The target is the DUF1266 domain-containing protein from Paenibacillus macerans, possibly one domain of it.

Target sequence: MITLSLKKNEVANAEQLKDRIRTLLDADADLYREYRRIHRILFVLPEAARSKYIEARQGGGDHAKLVLVNHCLHQLPSGNIAGYGAAWAVALSRIGRAKGWLTAEEAWQYKLAAARFAQSCYDSWGEFFIAHSIGSLFSQPNPKLKETLLVTGMVSLMEGSSLLYRKAKWDMNLEPD

Starting binder: MDAKEYLDILEKTTEDEDLKKFLKKVKKKAKKLSKEEAQFLYKAIFAIIGFFDDDDEALKKFA

Folding the sequences together gives this model.
Amino acid sequence: MITLSLKKNEVANAEQLKDRIRTLLDADADLYREYRRIHRILFVLPEAARSKYIEARQGGGDHAKLVLVNHCLHQLPSGNIAGYGAAWAVALSRIGRAKGWLTAEEAWQYKLAAARFAQSCYDSWGEFFIAHSIGSLFSQPNPKLKETLLVTGMVSLMEGSSLLYRKAKWDMNLEPD
Amino acid sequence: MDAKEYLDILEKTTEDEDLKKFLKKVKKKAKKLSKEEAQFLYKAIFAIIGFFDDDDEALKKFA
């Protein structure tokens, strides 16, 4: 998975890793804009109109994404999946450090940037976990997955764990000295 | 190495009992999922675990 994830993301060296991290931490990245576009369309429609909108587009290439966003409107009312990028930026900085592509200082600075980015987008760990889970599904839509159950299950695991509340507070000061 | 393998090793080696309990719960939930759903769960947890485990030495041992 770790090596496969880097290969699937076309990351073969330190410079490509850094470019990927920069894109993941860009609030205007195509992935995040695409989710917000769909979310804005669906969010303003009554339920019956949303169903008709999606049904009319059953043959389209984006149909799986429309279905996902529609299922997640109430779980992620902001329509902001940038938490996916923050999570993967941390993961990639750790992988880059382990591969020797990043120095300890570089990896730390990317981790801080990712944490600040997440903090700027969300008010709680719960919102962040919801956004991360939904973004993960949206980045690789799969109609066979039970999307709502996976999101609820992921959040339930994290919020039911003492790990979350003992390791880090969401409002932790991340400003440099 | 994949996300499941890393997380299995972390669960067995960590001295943090809260992390160990959390990773055991992840494994228990994954057993109730399809193979594809379990891969999704493990990958998602791997991506986020670095916010809660600031010791990257386990990752270095398997990179």

Every structure and every verdict on binding here is computed by structure prediction; none of it has been measured.

Model says Lys25→Arg together with Lys43→Leu leaves the starting binder's interface with the target about as strong as before. On helix 2, Lys25 only grazes the target's Leu157 and Gly160; Arg25 lies against Leu157 and hydrogen-bonds to the backbone of Gly160. On helix 3, Lys43 and Leu43 both rest against the target's Trp88. The gain at 25 is probably too small to matter much. The starting binder remains the reference.

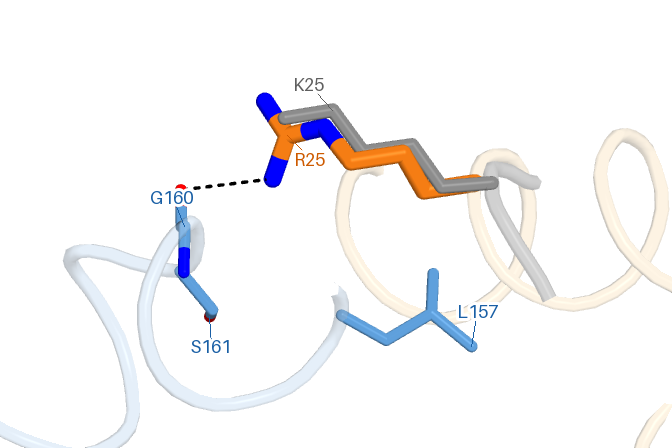
Close-up of Lys25→Arg beside the target's Leu157, Gly160 and Ser161, with the old side chain gray, the new one orange and the target's residues blue. Dashes in these pictures mark polar contacts in a single prediction; the discussion ignores those that don't recur across predictions.

Asp2→Val, Phe22→Ser, Phe51→Asp and Phe52→Asp, compared with the reference, are predicted to reduce affinity for the target drastically. Asp2 touches the target's Met1. Phe22, on helix 2, sits among Leu157, Met158, Ser161 and Leu163. On helix 3, Phe51 fills a space lined by Ala86, Val90, Ala115, Trp125 and Phe128, and Phe52 covers Trp125, Phe129, Met158, Leu163, Leu164 and Lys167. The variant has no reliable predicted placement, so its new contacts can't be read. Putting charged or small polar groups where aromatic rings met a mostly greasy surface is a likely cause, though the edits can't be separated. The reference stands.

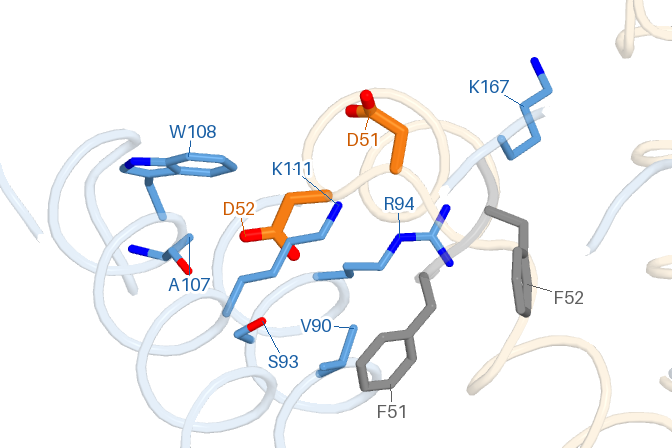
Close-up of Phe51→Asp and Phe52→Asp, the variant laid onto the earlier design's pose, near the target's Val90, Ser93, Arg94, Ala107, Trp108, Lys111 and Lys167.

Entry for the variant with Asp18→Phe, Ala47→Trp and Ile48→Leu. Predicted verdict: a severely impaired binder. On helix 2, Asp18 hydrogen-bonds to the target's Ser162 and touches Leu163; Phe18 keeps Leu163 and adds Arg166, but loses the hydrogen bond. On helix 3, Ala47 nestles against Ala87 and Trp88, while Trp47 reaches Trp88, Ala91 and His132. Leu48 keeps Ile48's contacts with Phe128, Phe129 and His132 and adds Met154. Nearby, Phe46 loses Trp88 and Glu37 loses its hydrogen bond to the backbone of Lys146. Trp47 may simply be too bulky for its spot. The reference is unchanged.

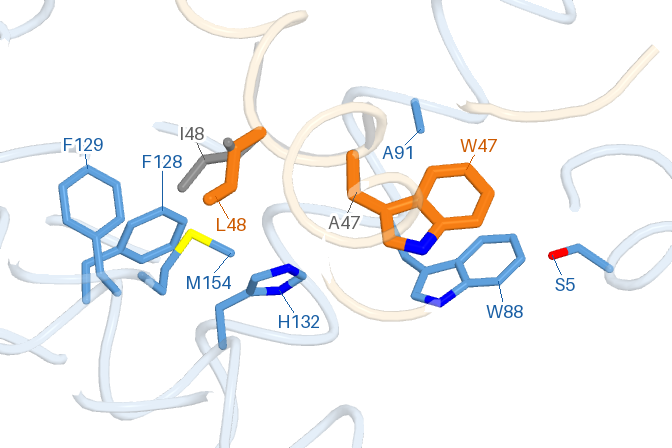
Close-up of Ile48→Leu and Ala47→Trp near the target's Ser5, Trp88, Ala91, Phe128, Phe129, His132 and Met154.

With Ala47→Phe and Ile49→Gln, both on helix 3, the predicted hold of the binder on the target loosens greatly. Phe47 gives up Ala87 but meets Trp88, Ala91 and His132. Ile49 only brushes Arg94 and Leu163, whereas Gln49 hydrogen-bonds to Arg94. Elsewhere, Ala44's backbone loses its hydrogen bond to His132, Phe46 loses Trp88, and Glu37 loses the backbone of Lys146. As with Trp47, a large ring at 47 may crowd its neighbours, and the new polar contact at 49 doesn't make up for it. The reference still holds.

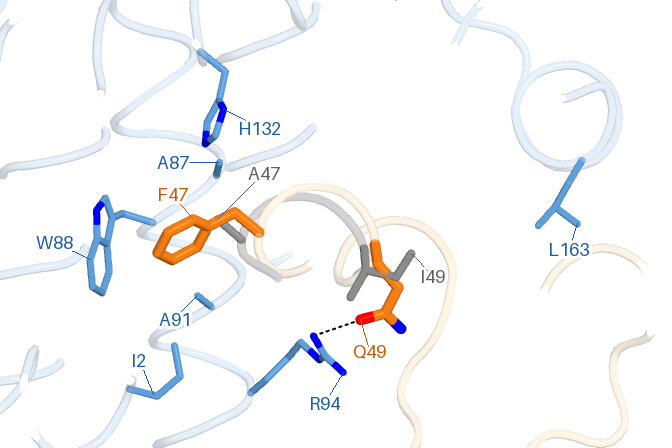
Close-up of Ala47→Phe and Ile49→Gln near the target's Ile2, Ala87, Trp88, Ala91, Arg94, His132 and Leu163.

From what the model says, Lys29→Tyr, Phe40→Tyr, Ile48→Arg and Phe52→Tyr likely diminish binding severely. Lys29, on helix 2, lies along the target's Gly153 and Leu157. On helix 3, Phe40 contacts Ser136, Leu137 and Leu150, Ile48 contacts Phe128, Phe129 and His132, and Phe52 covers the patch around Trp125 and Leu164. Again the prediction gives no trustworthy placement. Arg48 would bring a positive charge to an aromatic surface, a plausible problem, but no variant isolates it. The reference does not move.

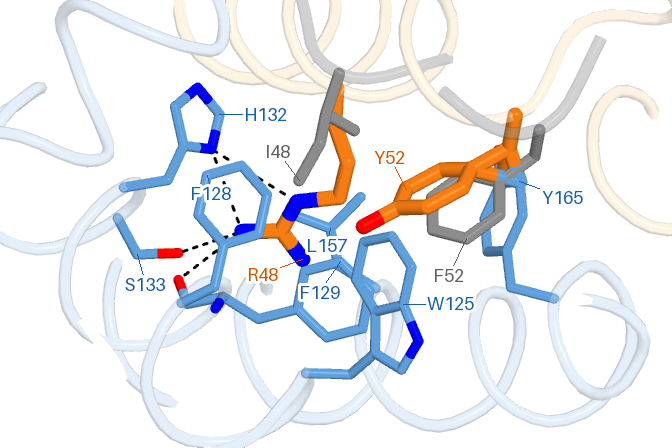
Close-up of Phe52→Tyr and Ile48→Arg near the target's Trp125, Phe128, Phe129, His132, Ser133, Leu157 and Tyr165.

Model says Tyr6→Asp with Glu37→Ser greatly weakens the interface with the target. Tyr6, on helix 1, hydrogen-bonds to the target's Arg94; Asp6 turns instead to Ile2 and Ser5. On helix 3, Glu37 touches Leu145 and Leu150 and hydrogen-bonds to the backbone of Lys146, while the shorter Ser37 keeps only Leu150. The whole pose shifts, and binder Asp56 loses its salt bridge with Arg94. The lost grip on Arg94 may contribute, but the shift blurs cause and effect. The reference is kept.

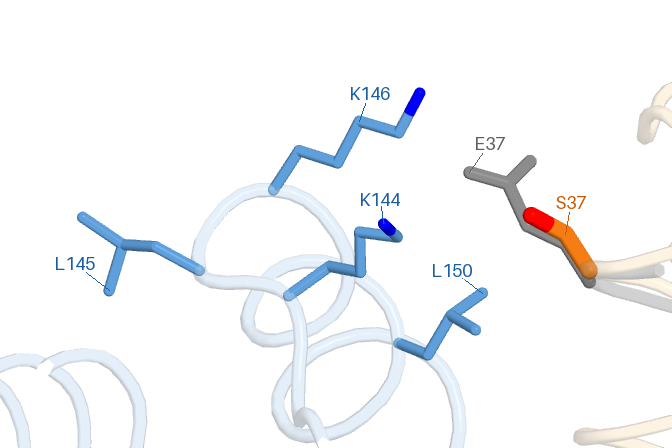
Close-up of Glu37→Ser near the target's Lys144, Leu145, Lys146 and Leu150.

Lys29→Ala, Glu37→Tyr, Ala47→Gly and Asp55→His, compared with the reference, are predicted to reduce affinity for the target by a wide margin. Tyr37 actually improves on Glu37's contacts, hydrogen-bonding to the backbones of Lys144 and Lys146 while still touching Leu145 and Leu150. The other positions lose ground: Ala29 no longer reaches Gly153 or Leu157, Gly47 merely skims its surroundings, and His55, in the loop before helix 4, drops Asp55's faint contact with Arg94. Smaller side chains at 29 and 47 probably leave surface uncovered. The reference stays.

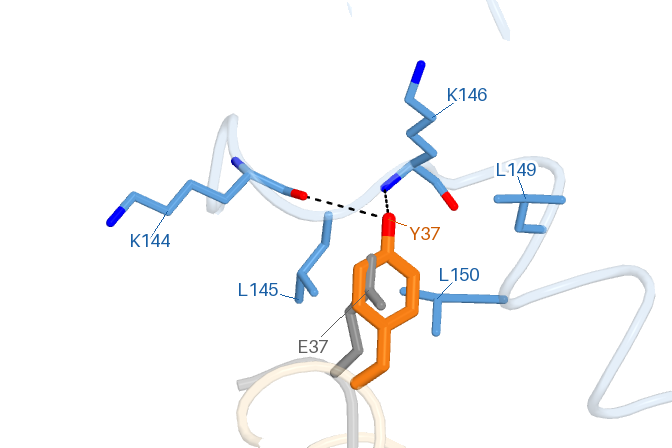
Close-up of Glu37→Tyr near the target's Lys144, Leu145, Lys146, Leu149 and Leu150.

Entry for the variant with Val26→Thr, Leu33→Ile, Ala44→Gly and Ala47→Val. Predicted verdict: an impaired binder, by a plain margin. Thr26 grazes Leu157 just as Val26 does, and Ile33 loses a faint touch on Leu150. On helix 3, Gly44 keeps the backbone hydrogen bond to His132 but loses Met154, while Val47 keeps Ala87 and Trp88 and adds His132. Phe46 loses Trp88, Ile48 loses Phe128, and Gly50's backbone loses its hydrogen bond to Lys111. Gly44's missing side chain may matter, but the edits came together. The reference remains.

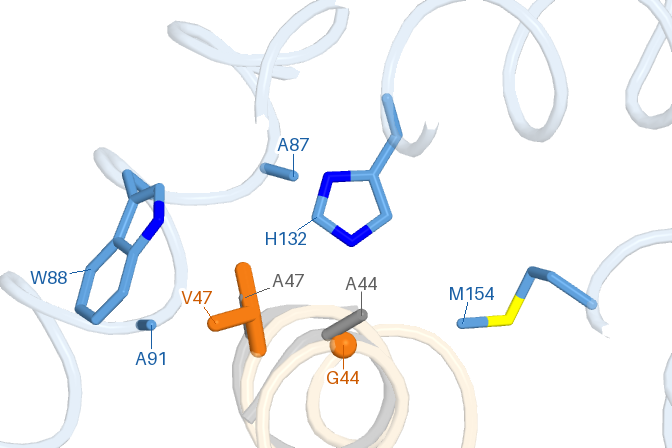
Close-up of Ala47→Val and Ala44→Gly near the target's Ala87, Trp88, Ala91, His132 and Met154.

With Val26→Ile, Leu41→Lys, Phe46→Gly and Lys60→Ile, the predicted hold of the binder on the target loosens greatly. On helix 3, Phe46 sits against Ile2, Trp88 and Ile95; Gly46 leaves almost nothing there. Lys41 only skims Leu157, which Leu41 covers. Ile26 now rests on Leu157, and Ile60, on helix 4, keeps Ala98 while removing a positive charge near Arg97. These modest gains probably can't replace the missing aromatic ring at 46. The reference is still the starting binder.

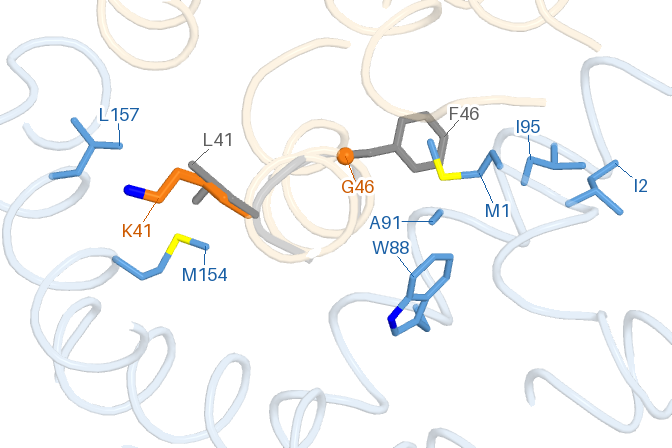
Close-up of Phe46→Gly and Leu41→Lys near the target's Met1, Ile2, Trp88, Ala91, Ile95, Met154 and Leu157.

From what the model says, Ala3→Tyr with Ala44→Leu likely enhances binding. Ala3, on helix 1, only grazes the target's Met1; Tyr3 lies against Trp88 and hydrogen-bonds to Ser5. On helix 3, Ala44 touches Met154, whereas Leu44 covers His132 and Ser133 and keeps the backbone hydrogen bond to His132. Larger side chains at both places probably bury more of the target, though their shares can't be split. This variant, with Tyr3 and Leu44, becomes the reference.

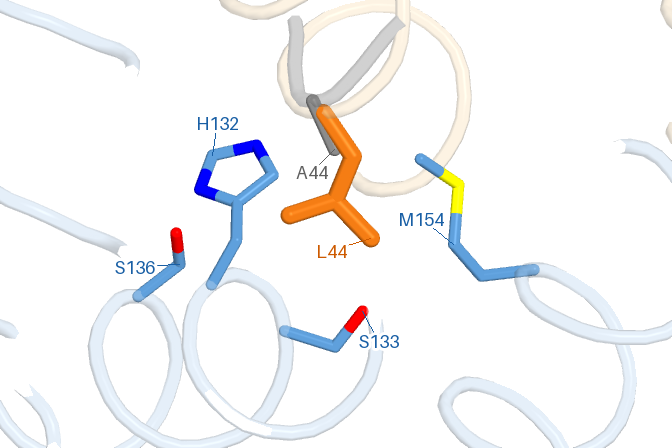
Close-up of Ala44→Leu near the target's His132, Ser133, Ser136 and Met154.

Model says Lys25→Arg, Asp56→Tyr and Ala63→Val strengthen the interface with the target. Arg25 hydrogen-bonds to the backbone of Leu157 and rests on Leu157 and Gly160. On helix 4, Asp56 forms a salt bridge with the target's Arg94; Tyr56 lies against Arg94 and Arg97 instead, while binder Asp53 and Asp55 take up polar contacts with Arg94. At the chain's end, Val63 adds Ile95 to Ala98 and Lys99. An aromatic ring can sit well against arginine, so Tyr56 may lose little by giving up its charge. All three edits join Tyr3 and Leu44 in the new reference.

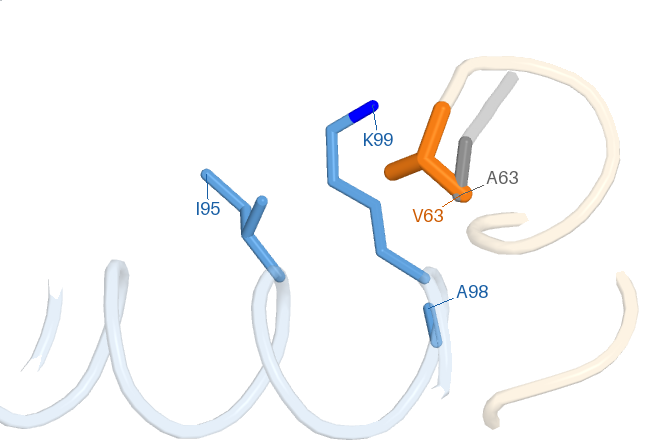
Close-up of Ala63→Val near the target's Ile95, Ala98 and Lys99.

Tyr3→Ala, Lys29→Phe and Val63→Ala, compared with the reference, are predicted to reduce affinity for the target plainly. Tyr3 rests on Ile2 and Trp88, while Ala3 just skims Met1. Phe29 touches the same Gly153 and Leu157 as Lys29. Ala63 loses Ile95 but keeps Ala98 and Lys99. The loss of Tyr3's bulk is a likely contributor, though it isn't tested alone. The reference keeps Tyr3, Lys29 and Val63.

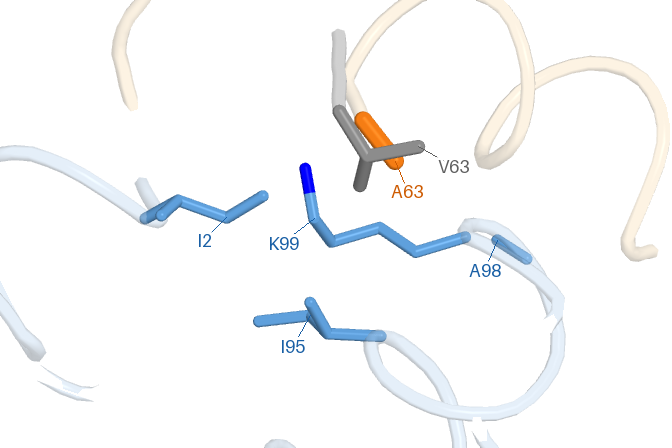
Close-up of Val63→Ala near the target's Ile2, Ile95, Ala98 and Lys99.

Entry for the variant with Lys29→Tyr, Leu41→Phe, Ala47→Gln and Asp53→Glu. Predicted verdict: an improved binder. On helix 2, Tyr29 keeps Gly153 and Leu157 and adds a hydrogen bond to the backbone of Leu149. On helix 3, Phe41 extends Leu41's contact with Leu157 to Leu150, Gly153 and Met154, and Gln47 keeps Ala87 and Trp88 while adding Ala91 and a hydrogen bond to His132. In the following loop, Glu53 trades a salt bridge with Arg94 for one with Lys167. Tyr3 loses Trp88 and Tyr6 loses Arg94, but broader greasy and polar contact probably outweighs this. All four edits enter the reference.

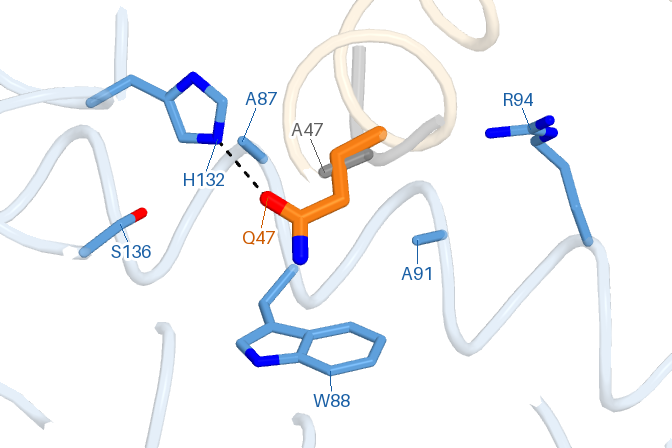
Close-up of Ala47→Gln near the target's Ala87, Trp88, Ala91, Arg94, His132 and Ser136.

With Asp55→Pro and Lys60→His, the predicted hold of the binder on the target loosens greatly. Asp55, in the loop before helix 4, forms a salt bridge with the target's Arg94; Pro55 has no lasting contact. Lys60, on helix 4, only skims Ala98, and His60 loses even that. Removing the negative charge facing Arg94 is the likelier cause, but the pair isn't separated. The reference is unchanged.

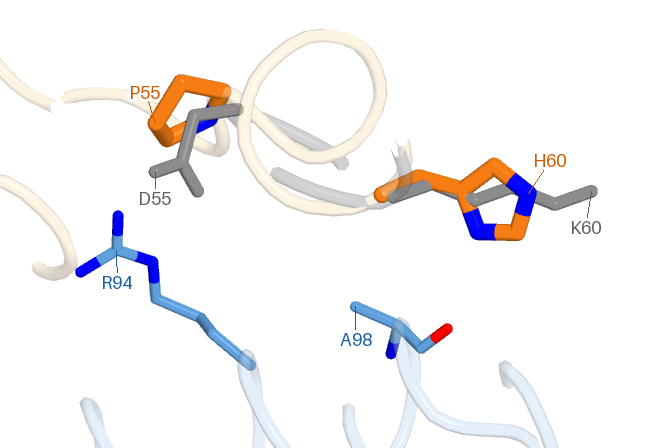
Close-up of Asp55→Pro and Lys60→His near the target's Arg94 and Ala98.

From what the model says, Glu17→Pro, Glu37→Met, Gln39→Asp and Leu44→Gln likely have no clear effect on binding. Positions 17 and 39 have no steady target contact before or after. Met37 swaps Glu37's hydrogen bond to the backbone of Lys146 for a wider spread over Leu145, Lys146, Leu149 and Leu150. Gln44 keeps His132 and gains Ser136, but loses Ser133 and Met154. Greasy contact at 37 may offset the lost polar one. The reference carries on as it was.

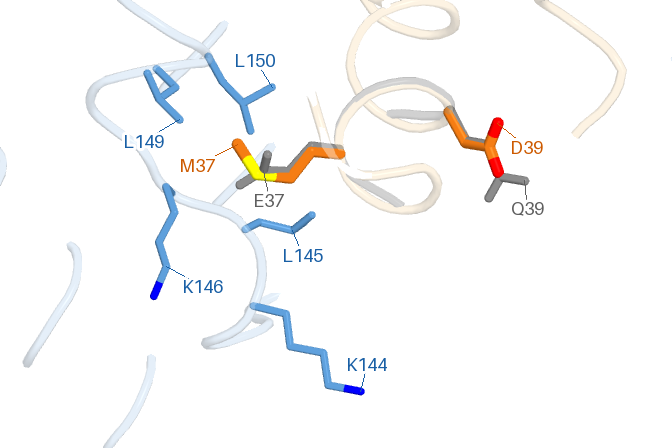
Close-up of Glu37→Met and Gln39→Asp near the target's Lys144, Leu145, Lys146, Leu149 and Leu150.

Model says Tyr3→Phe with Glu53→Met leaves the interface with the target about equally strong. Without its hydroxyl, Phe3 loses the hydrogen bond to Ser5 and only skims Ile2. Met53 can't form Glu53's salt bridge with Lys167 and merely grazes Lys111. Tyr29 also loses its hydrogen bond to the backbone of Leu149. The contacts don't explain why so little changes overall. The reference retains Tyr3 and Glu53.

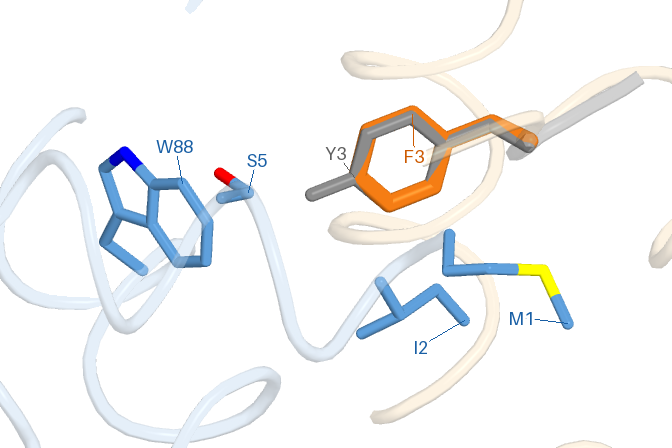
Close-up of Tyr3→Phe near the target's Met1, Ile2, Ser5 and Trp88.

Phe46→Tyr and Phe51→Asp, compared with the reference, are predicted to reduce affinity for the target drastically. Both sit on helix 3. Phe46 touches Ile2, Ala91, Arg94 and Ile95, and Phe51 lies among Ala87, Val90, Trp125 and Phe128. The prediction offers no dependable placement for the variant. A negative charge at 51, in greasy surroundings, is the likelier culprit, although Tyr46 can't be cleared. The reference stands.

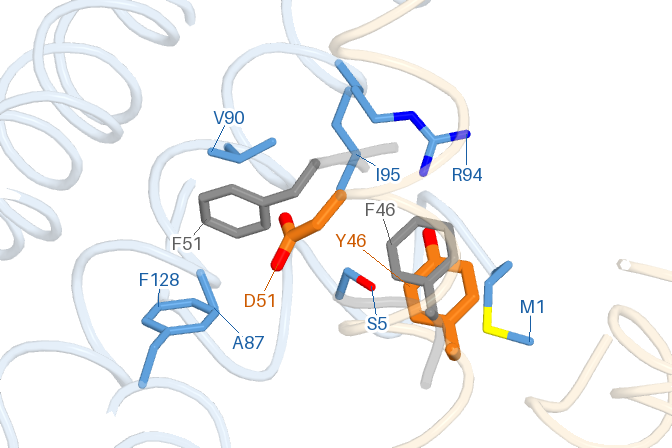
Close-up of Phe51→Asp and Phe46→Tyr near the target's Met1, Ser5, Ala87, Val90, Arg94, Ile95 and Phe128.

Entry for the variant with Gly50→Glu and Tyr56→Trp. Predicted verdict: a severely impaired binder. Late on helix 3, Gly50's backbone hydrogen-bonds to the target's Lys111; Glu50 loses that but touches Ala91 and forms a salt bridge with Arg94. On helix 4, Trp56 rests on Arg94 and Arg97, where Tyr56 rests on Arg97 and Ala98. Phe46 loses its contacts with Arg94, and Phe22 loses Leu163. Glu50's bulk may disturb a close fit despite the favorable charge pairing. The reference is kept.

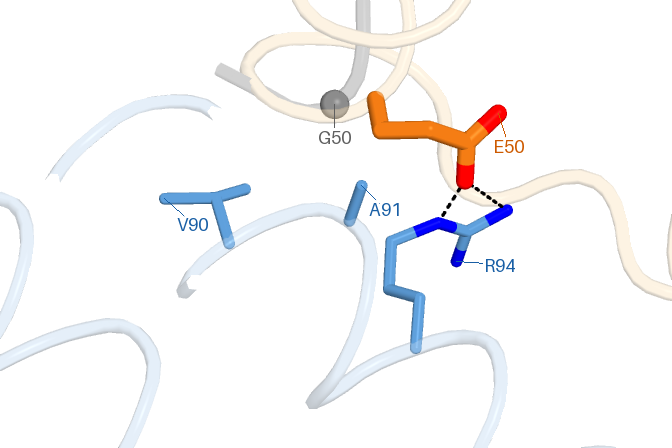
Close-up of Gly50→Glu near the target's Val90, Ala91 and Arg94.

The best design overall is therefore the variant that brought in Tyr29, Phe41, Gln47 and Glu53 on top of Tyr3, Arg25, Leu44, Tyr56 and Val63. It is predicted to bind far better than the starting binder.

Final binder: MDYKEYLDILEKTTEDEDLKKFLKRVKKYAKKLSKEEAQFFYKLIFQIIGFFEDDYEALKKFV

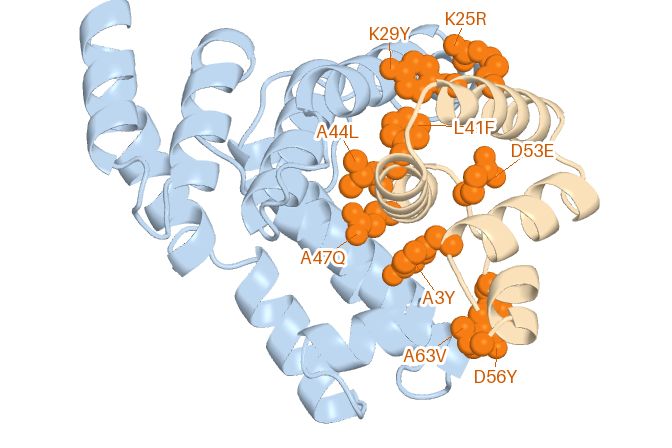
The whole final complex, target pale blue and binder pale orange, with the side chains that differ from the start as orange spheres.

For this target, the predictions favor a greasy, largely aromatic face on helices 2 and 3. Phe22, Phe46, Phe51 and Phe52 carry much of it, and every variant replacing any of them fares far worse, though always alongside other edits. Asp51 appears in two of those failures, so charge there looks especially risky. Position 48 suits a greasy side chain, and 41 favors Leu or, better, Phe over Lys. Position 44 favors Leu, with Gln tolerated. Position 47 seems to want a mid-sized side chain that is partly polar: Gln appears in the best design, while Gly, Val, Phe and Trp appear only in losing combinations.

Around the edges, the predictions favor an aromatic residue at 3, Tyr at 29 in the final setting, and acidic Asp55 facing the target's Arg94. Glu53 can pair with Lys167 but seems dispensable, since Met53 is tolerated alongside Phe3. Position 37 accepts Glu or Met. Gly50 is best left small. The things to avoid are charge in the greasy core, oversized rings at 47, and trusting one new hydrogen bond or salt bridge to rescue a disturbed fit. Since most edits were tried in groups, these remain leanings rather than rules.